# Designing a minibinder against a DUF4258 protein

The target is a bacterial DUF4258 domain-containing protein.

Target sequence: MIEEIRQKVRQNQWEFSQHAVNQSILRQISVQELREAMEQSEIIEDYPADKYGASCLLLGFTLINRALHIHCSYPSRPLLKIITLYEPDPNLWIDFKSRITPDVN

Starting binder sequence: MKEFKLKIGDYSLVVEVDEKSTSKWKSFLYKEGDIMILIQVRKVEDSFEVDLLLLKNGRILEFQNLRV

This is the structural model for those sequences.
């Protein structure tokens, strides 16, 4: 699946939600940085029943090692949809890819 | 301030950026009907890197990455 995601981006067969555009602006993440991160990305979470259709969370790094999370659709769609993006918060993620488990009360 | 005259698709745009800009990306968004143009600029040493993205209903029609 990850190689199909990379091919969609390489072939410009992708689209942005309005939310993803807004997040790119807010978080100062460029489309070039997004392309860099997706080229060597890995799937870290799978969401087959997501409300936006089947989707997944990617971890990738820009050429200067800026860590990005990218929430995108499955590549089975004609256009890969970028749903949202952000830098992983180290208070919520271990090694950028493992969620920090909340305390059990 | 530095002025950039940019072209993407059938559009011509002008953006102004502080010459003392940092390495962080600054964004300019233009909307016309179902078209969005996202321009993202940062300073890289003595030059600027410019991203131009043309979207129609979210679909990428054109992307340029320029160093000026």
């Amino acid at each position: 699946m990850i190689e199909e995601i990379r091919q969609k981006v390489r072939q410009n067969q992708w689209e942005f939600s309005q939310h993803a555009v807004n997040q790119s602006i807010l978080r100062q993440i460029s489309v070039q940085e997004l392309r860099e991160a997706m080229e060597q990305s890995e799937i870290i979470e799978d969401y087959p029943a997501d409300k936006y259709g089947a989707s997944c969370l990617l971890l990738g790094f820009t050429l200067i090692n800026r860590a990005l999370h990218i929430h995108c659709s499955y590549p089975s769609r004609p256009l890969l949809k970028i749903i949202t993006l952000y830098e992983p918060d180290p208070n919520l993620w271990i090694d950028f890819k493992s969620r920090i488990t909340p305390d059990v009360n | 301030m530095k002025e950039f005259k940019l072209k993407i698709g059938d559009y011509s745009l002008v953006v102004e950026v502080d010459e003392k800009s940092t390495s962080k990306w600054k964004s300019f968004l233009y909307k016309e009907g179902d078209i969005m143009i996202l321009i993202q600029v940062r300073k890289v040493e003595d030059s600027f890197e410019v991203d131009l993205l043309l979207l129609k209903n979210g679909r990428i029609l054109e992307f340029q990455n320029l160093r000026v």

All structures and binding effects here are computed by a model, not measured.

## Round 1: Lys56

Is glutamate in place of the binder's Lys56 expected to raise or lower affinity? Neither, so the starting design remains the running best. Neither side chain makes lasting contact with the target, which probably explains why reversing the charge matters so little.

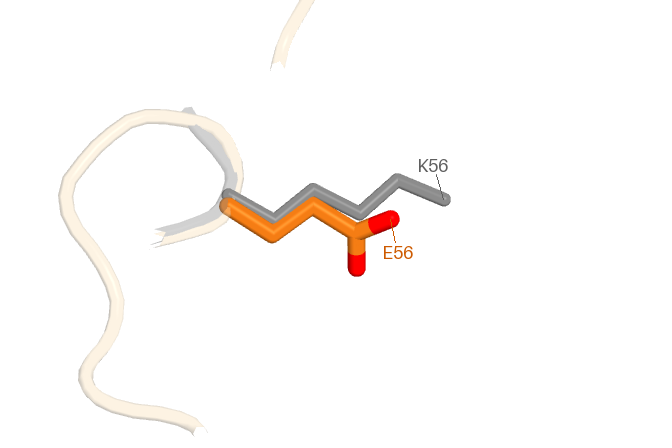
Glutamate (orange) in place of Lys56 (gray), with no target residue near enough to appear in the blue used for the target in close-ups. Here and below, any dashes link polar atoms that lie close in one sampled model; the text follows the consensus of the predictions, so the two can differ.

## Round 2: Phe63

Could you tell me whether tyrosine in place of Phe63 makes this a weaker binder? Yes, it is predicted to be weaker, and phenylalanine stays. Phe63 rests against the target's Val31, Gln32 and Arg35. Tyrosine keeps Val31 and Arg35 but meets Gln32 through a hydrogen bond. Meanwhile, the binder's Gln40, Asp51 and Ile60 lose hydrogen bonds to target Ser24, Ser30 and Trp14, respectively. Accommodating the hydroxyl may shift the binder.

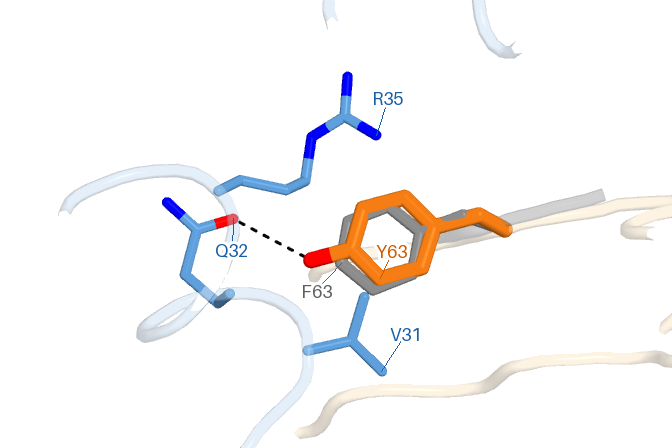
Tyrosine in place of Phe63, with target Val31, Gln32 and Arg35.

## Round 3: Trp25

If the budget covers only variants that improve binding, does asparagine in place of Trp25 qualify? It doesn't; predicted binding falls sharply. Trp25 lies against target Gln28, Ser30 and Glu33 and hydrogen-bonds to Gln28 and Glu33. Asparagine still bonds to those partners but no longer covers Ser30 or Glu33, and binder Leu55 leaves target Phe16. Polar bonds alone seem a poor substitute for that packing.

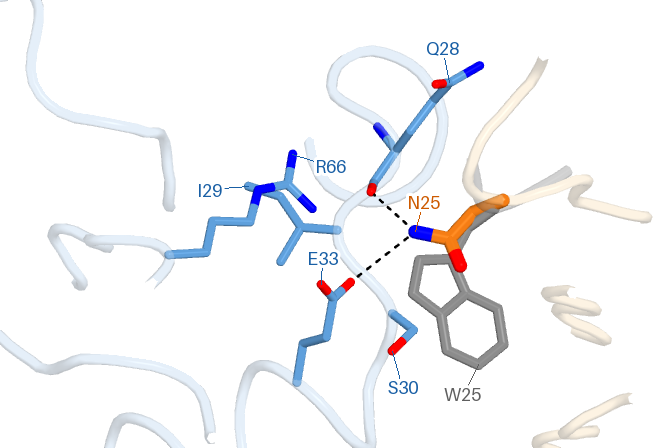
Asparagine in place of Trp25, with target Gln28, Ile29, Ser30, Glu33 and Arg66.

## Round 4: Gln40

Does serine in place of Gln40 leave binding intact? No, it is predicted to impair binding. Gln40 hydrogen-bonds to target Ser24 and to the backbone of Ile29 and Val31, while touching Ser30. Serine keeps only the Ser30 contact, probably because it is too short to reach the rest. The binder's Lys24 and Trp25 also lose hold of target Gln28.

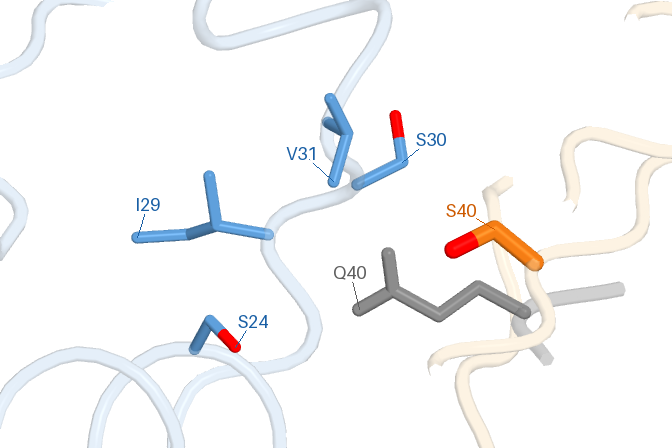
Serine in place of Gln40, with target Ser24, Ile29, Ser30 and Val31.

## Round 5: Asn65

What is the call on leucine in place of Asn65: keep, cut or indifferent? Cut; modelled binding worsens. Both residues touch target Gln32, but with leucine the binder's Trp25, Asp51 and Leu53 lose contacts with target Gln28, Ser30 and Val31, respectively. A polar amide may suit the neighboring glutamine better than a hydrocarbon does.

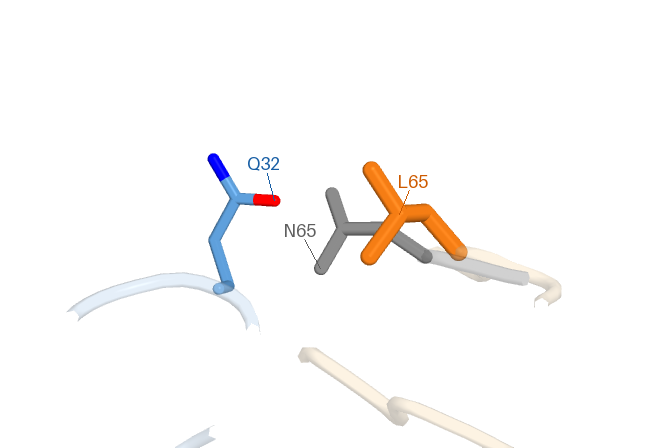
Leucine in place of Asn65, with target Gln32.

## Round 6: Asp51

Weaker or stronger: the binder with tyrosine in place of Asp51? Weaker, in the prediction. Asp51 hydrogen-bonds to target Ser30 and the backbone of Gln32, whereas tyrosine only grazes Val31, Gln32 and Arg35. The binder's Trp25, Ile60 and Phe63 lose contacts too, suggesting that the bulky ring disturbs the wider fit.

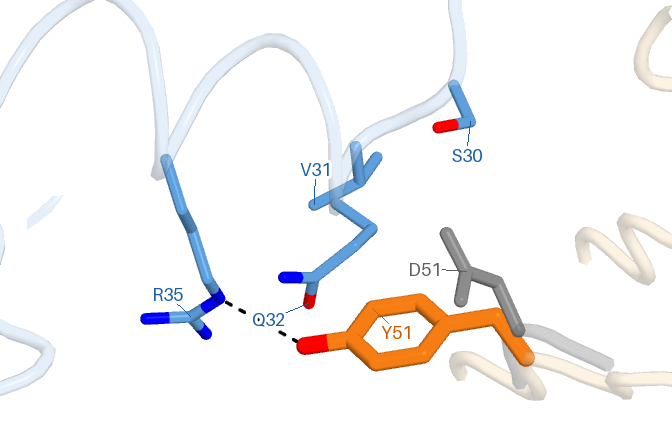
Tyrosine in place of Asp51, with target Ser30, Val31, Gln32 and Arg35.

## Round 7: Met36

Is alanine in place of Met36 expected to enhance or reduce affinity? It is expected to reduce it greatly, so the starting design is still the running best. Methionine reaches target Gln18, while alanine finds no lasting partner. Binder Gln40 also loses its bond to target Ser24, and binder Leu55 parts from target Phe16. The long side chain probably helps seat the binder against this helix.

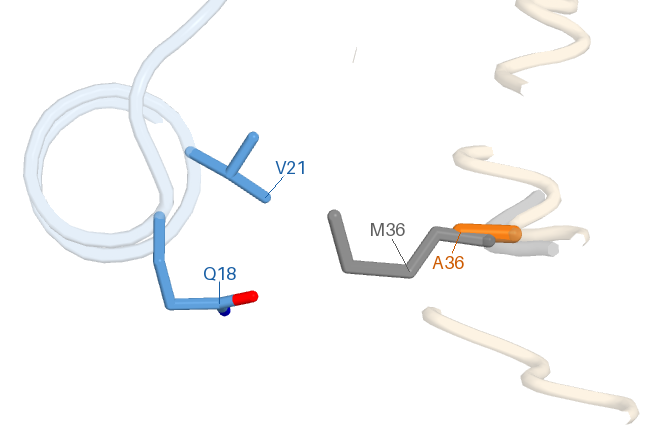
Alanine in place of Met36, with target Gln18 and Val21.

## Round 8: Asp51

Might serine in place of Asp51 make this a weaker binder? It is predicted to be stronger, in fact, and becomes the running best. Serine gives up aspartate's hydrogen bonds to target Ser30 and Gln32, and only brushes Gln32. Elsewhere, binder Trp25 stops packing against target Gln28, binder Gln40 loses its bond to target Ile29, and binder Glu49 approaches the similarly charged target Glu36.

These contacts do not explain the gain. Possibly a small, neutral residue avoids both tyrosine's bulk and the cost of partly burying aspartate's charge.

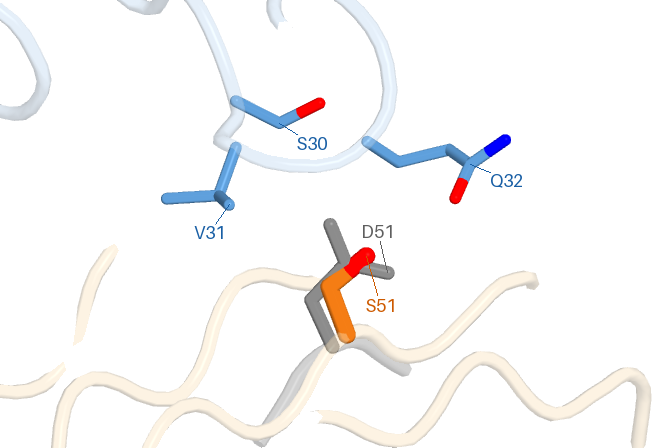
Serine in place of Asp51, with target Ser30, Val31 and Gln32.

## Round 9: Ile60

With room only for variants that improve binding, does valine in place of Ile60 qualify? It qualifies; computed binding goes up, and Val60 joins Ser51 in the running best. Both isoleucine and valine form a backbone hydrogen bond with target Trp14 and nestle against Trp14 and Phe16. The unchanged contacts leave the gain unexplained, though valine keeps the branched shape that suits a strand.

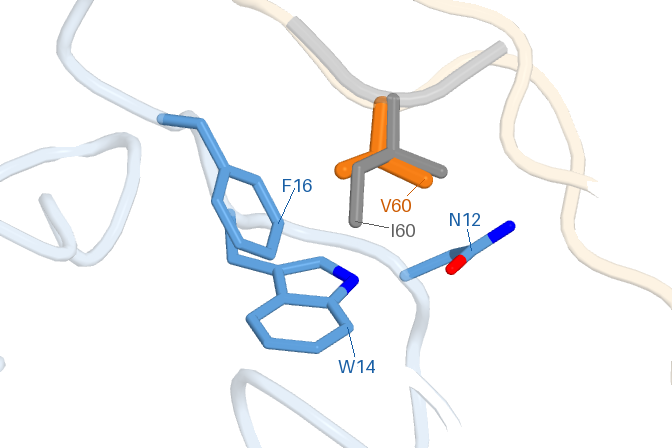
Valine in place of Ile60, with target Asn12, Trp14 and Phe16.

## Round 10: Phe63

Does binding stay intact with tryptophan in place of Phe63? No, modelled binding is poorer than for the running best. Tryptophan meets the same target residues as phenylalanine, Val31, Gln32 and Arg35, so no lost contact accounts for the drop. Together with the tyrosine result, this suggests a site that prefers the smaller, wholly nonpolar ring.

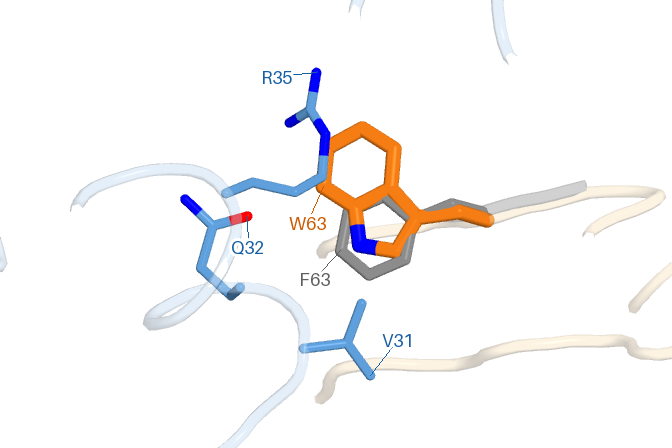
Tryptophan in place of Phe63, with target Val31, Gln32 and Arg35.

## Round 11: Trp25

Keep, cut or indifferent: proline in place of Trp25? Indifferent; predicted binding is flat, and tryptophan stays. Proline loses the hydrogen bonds to target Gln28 and Glu33 but lies against Gln28, Ser30 and Glu33, preserving packing that asparagine loses. Binder Arg42 also gains salt bridges to target Glu33 and Glu36, which may compensate for the missing bonds.

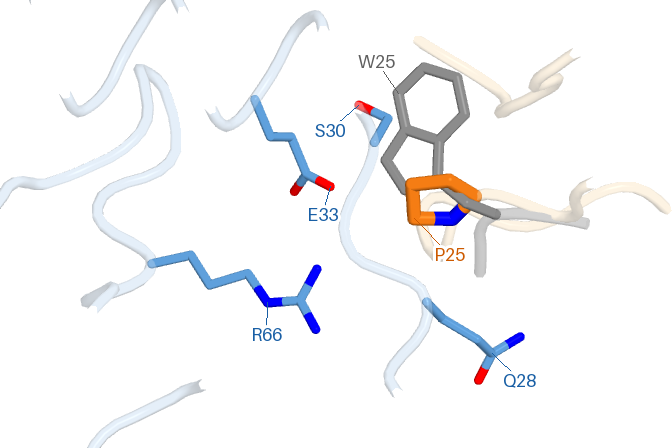
Proline in place of Trp25, with target Gln28, Ser30, Glu33 and Arg66.

## Round 12: Lys26

Is the binder weaker or stronger with glutamine in place of Lys26? Neither, as modelled, and the running best stands. Neither residue steadily engages the target. Side chains alternate faces along a strand, so this one probably points away from the face that binder Trp25 and Ser27 use.

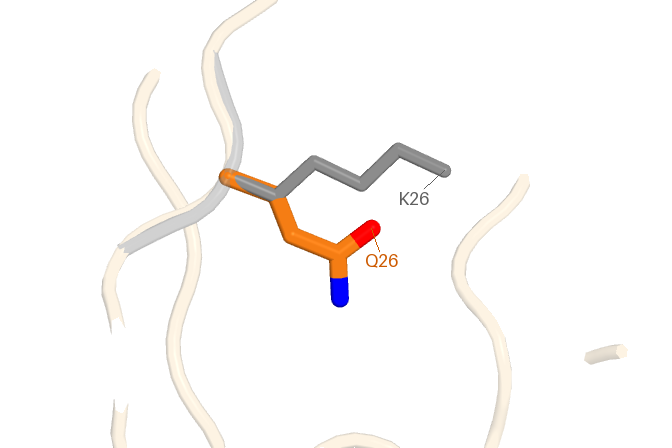
Glutamine in place of Lys26, with no target residue near enough to draw.

## Round 13: Leu53

Should phenylalanine in place of Leu53 be expected to raise or lower affinity? It is expected to lower it. In the running best, Leu53 touches target Phe16 and Val31. The new ring keeps Val31 but trades Phe16 for Arg35. Binder Leu55 also loses target Phe16, and binder Phe63 loses target Val31 and Gln32, so the replacement probably crowds this hydrophobic cluster.

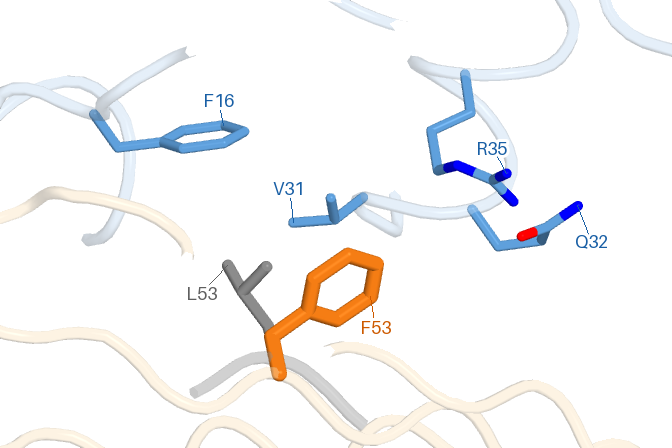
Phenylalanine in place of Leu53, with target Phe16, Val31, Gln32 and Arg35.

## Round 14: Val60

Would histidine in place of Val60 make the binder weaker? Not weaker, just about equivalent in the prediction, so valine stays. Histidine keeps the backbone bond and packing with target Trp14 while exchanging Phe16 for Asn12. Binder Trp25 gains a hydrogen bond to target Ser30, and binder Leu29 reaches target Val21. The gains and the loss may balance out.

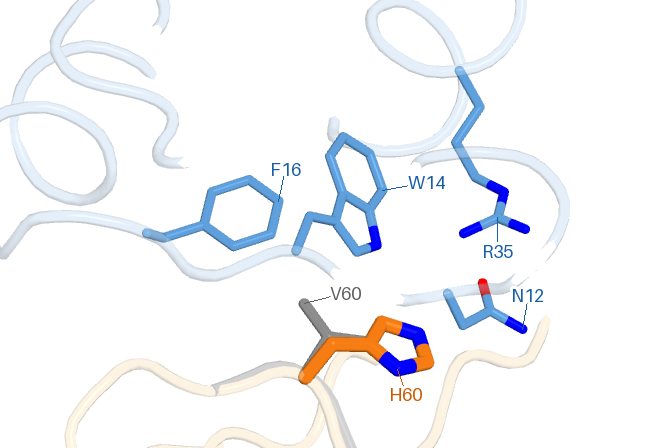
Histidine in place of Val60, with target Asn12, Trp14, Phe16 and Arg35.

## Round 15: Val14

On a budget reserved for better binding, does threonine in place of the binder's Val14 qualify? It doesn't; computed binding is flat. The side chains are similar in shape and neither holds on to the target, so the new hydroxyl probably has nothing to add.

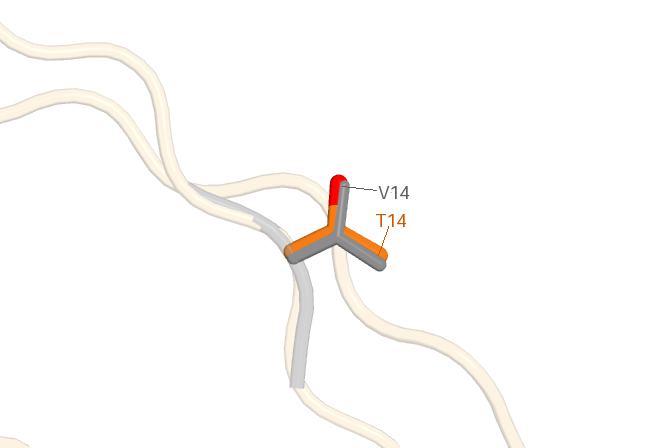
Threonine in place of Val14, with no target residue close enough to show.

## Round 16: Gln64

Does lysine in place of Gln64 leave binding intact? Yes, predicted binding is essentially untouched, and the replacement is not carried forward. Although its binder neighbors Phe63 and Asn65 meet the target, position 64 makes no consistent contact with either side chain.

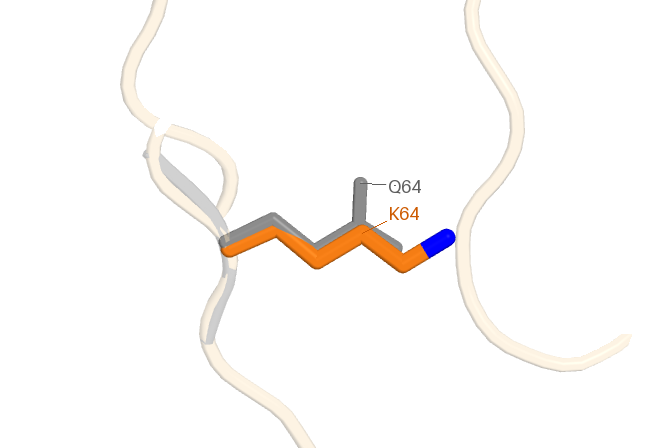
Lysine in place of Gln64, with no target residue within drawing range.

## Round 17: Leu61

What is the call on glutamate in place of Leu61: keep, cut or indifferent? Indifferent; modelled binding is about level, and leucine stays. Leu61 only skims target Asn12, and glutamate makes no lasting contact, so that light touch appears to contribute little.

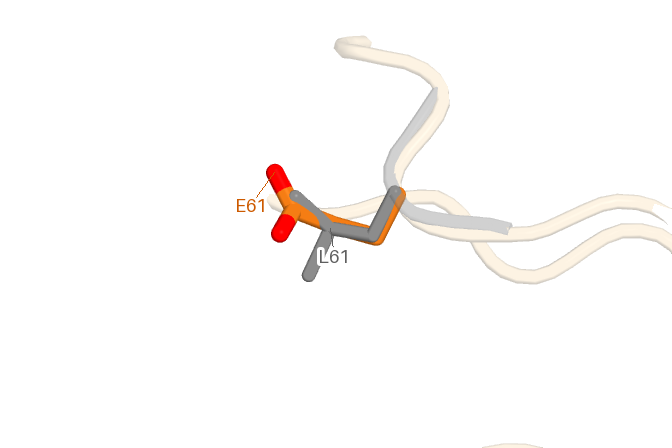
Glutamate in place of Leu61, with no target residue near enough to appear.

## The overall best design

The best design carries serine in place of Asp51 and valine in place of Ile60, and is predicted to bind far better than the start.

Final binder sequence: MKEFKLKIGDYSLVVEVDEKSTSKWKSFLYKEGDIMILIQVRKVEDSFEVSLLLLKNGRVLEFQNLRV

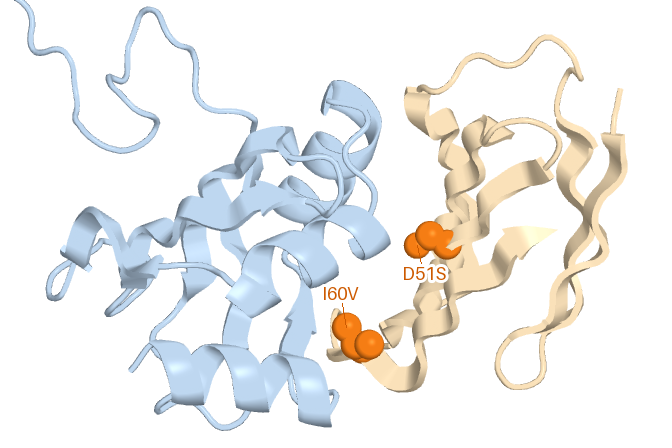
The final complex, with the target pale blue, the binder pale orange and the changed side chains, Ser51 and Val60, as orange spheres.

## What this target wants from a binder

The predictions favor a binder that pairs its backbone with the target's strand, Gly58 with target Phe16 and Val60 with target Trp14. Valine does better than isoleucine at position 60, and histidine does about as well as valine. Beside this pairing, binder Leu53, Leu55 and Phe63 form a hydrophobic cluster over target Phe16 and Val31, where the larger side chains tried at 53 and 63 are best avoided.

Along the target's helices and the loop between them, the predictions favor reach: methionine at binder position 36 and a hydrogen-bonding glutamine at 40, rather than short substitutes. Position 25 does best with a side chain that covers target Ser30 and Glu33, as tryptophan and proline do and asparagine does not. Near target Gln32, they favor small, neutral serine over aspartate or tyrosine at binder position 51, and polar asparagine over leucine at 65. The replacements tried at binder positions 14, 26, 56, 61 and 64, which have little or no contact with the target, bring no predicted benefit.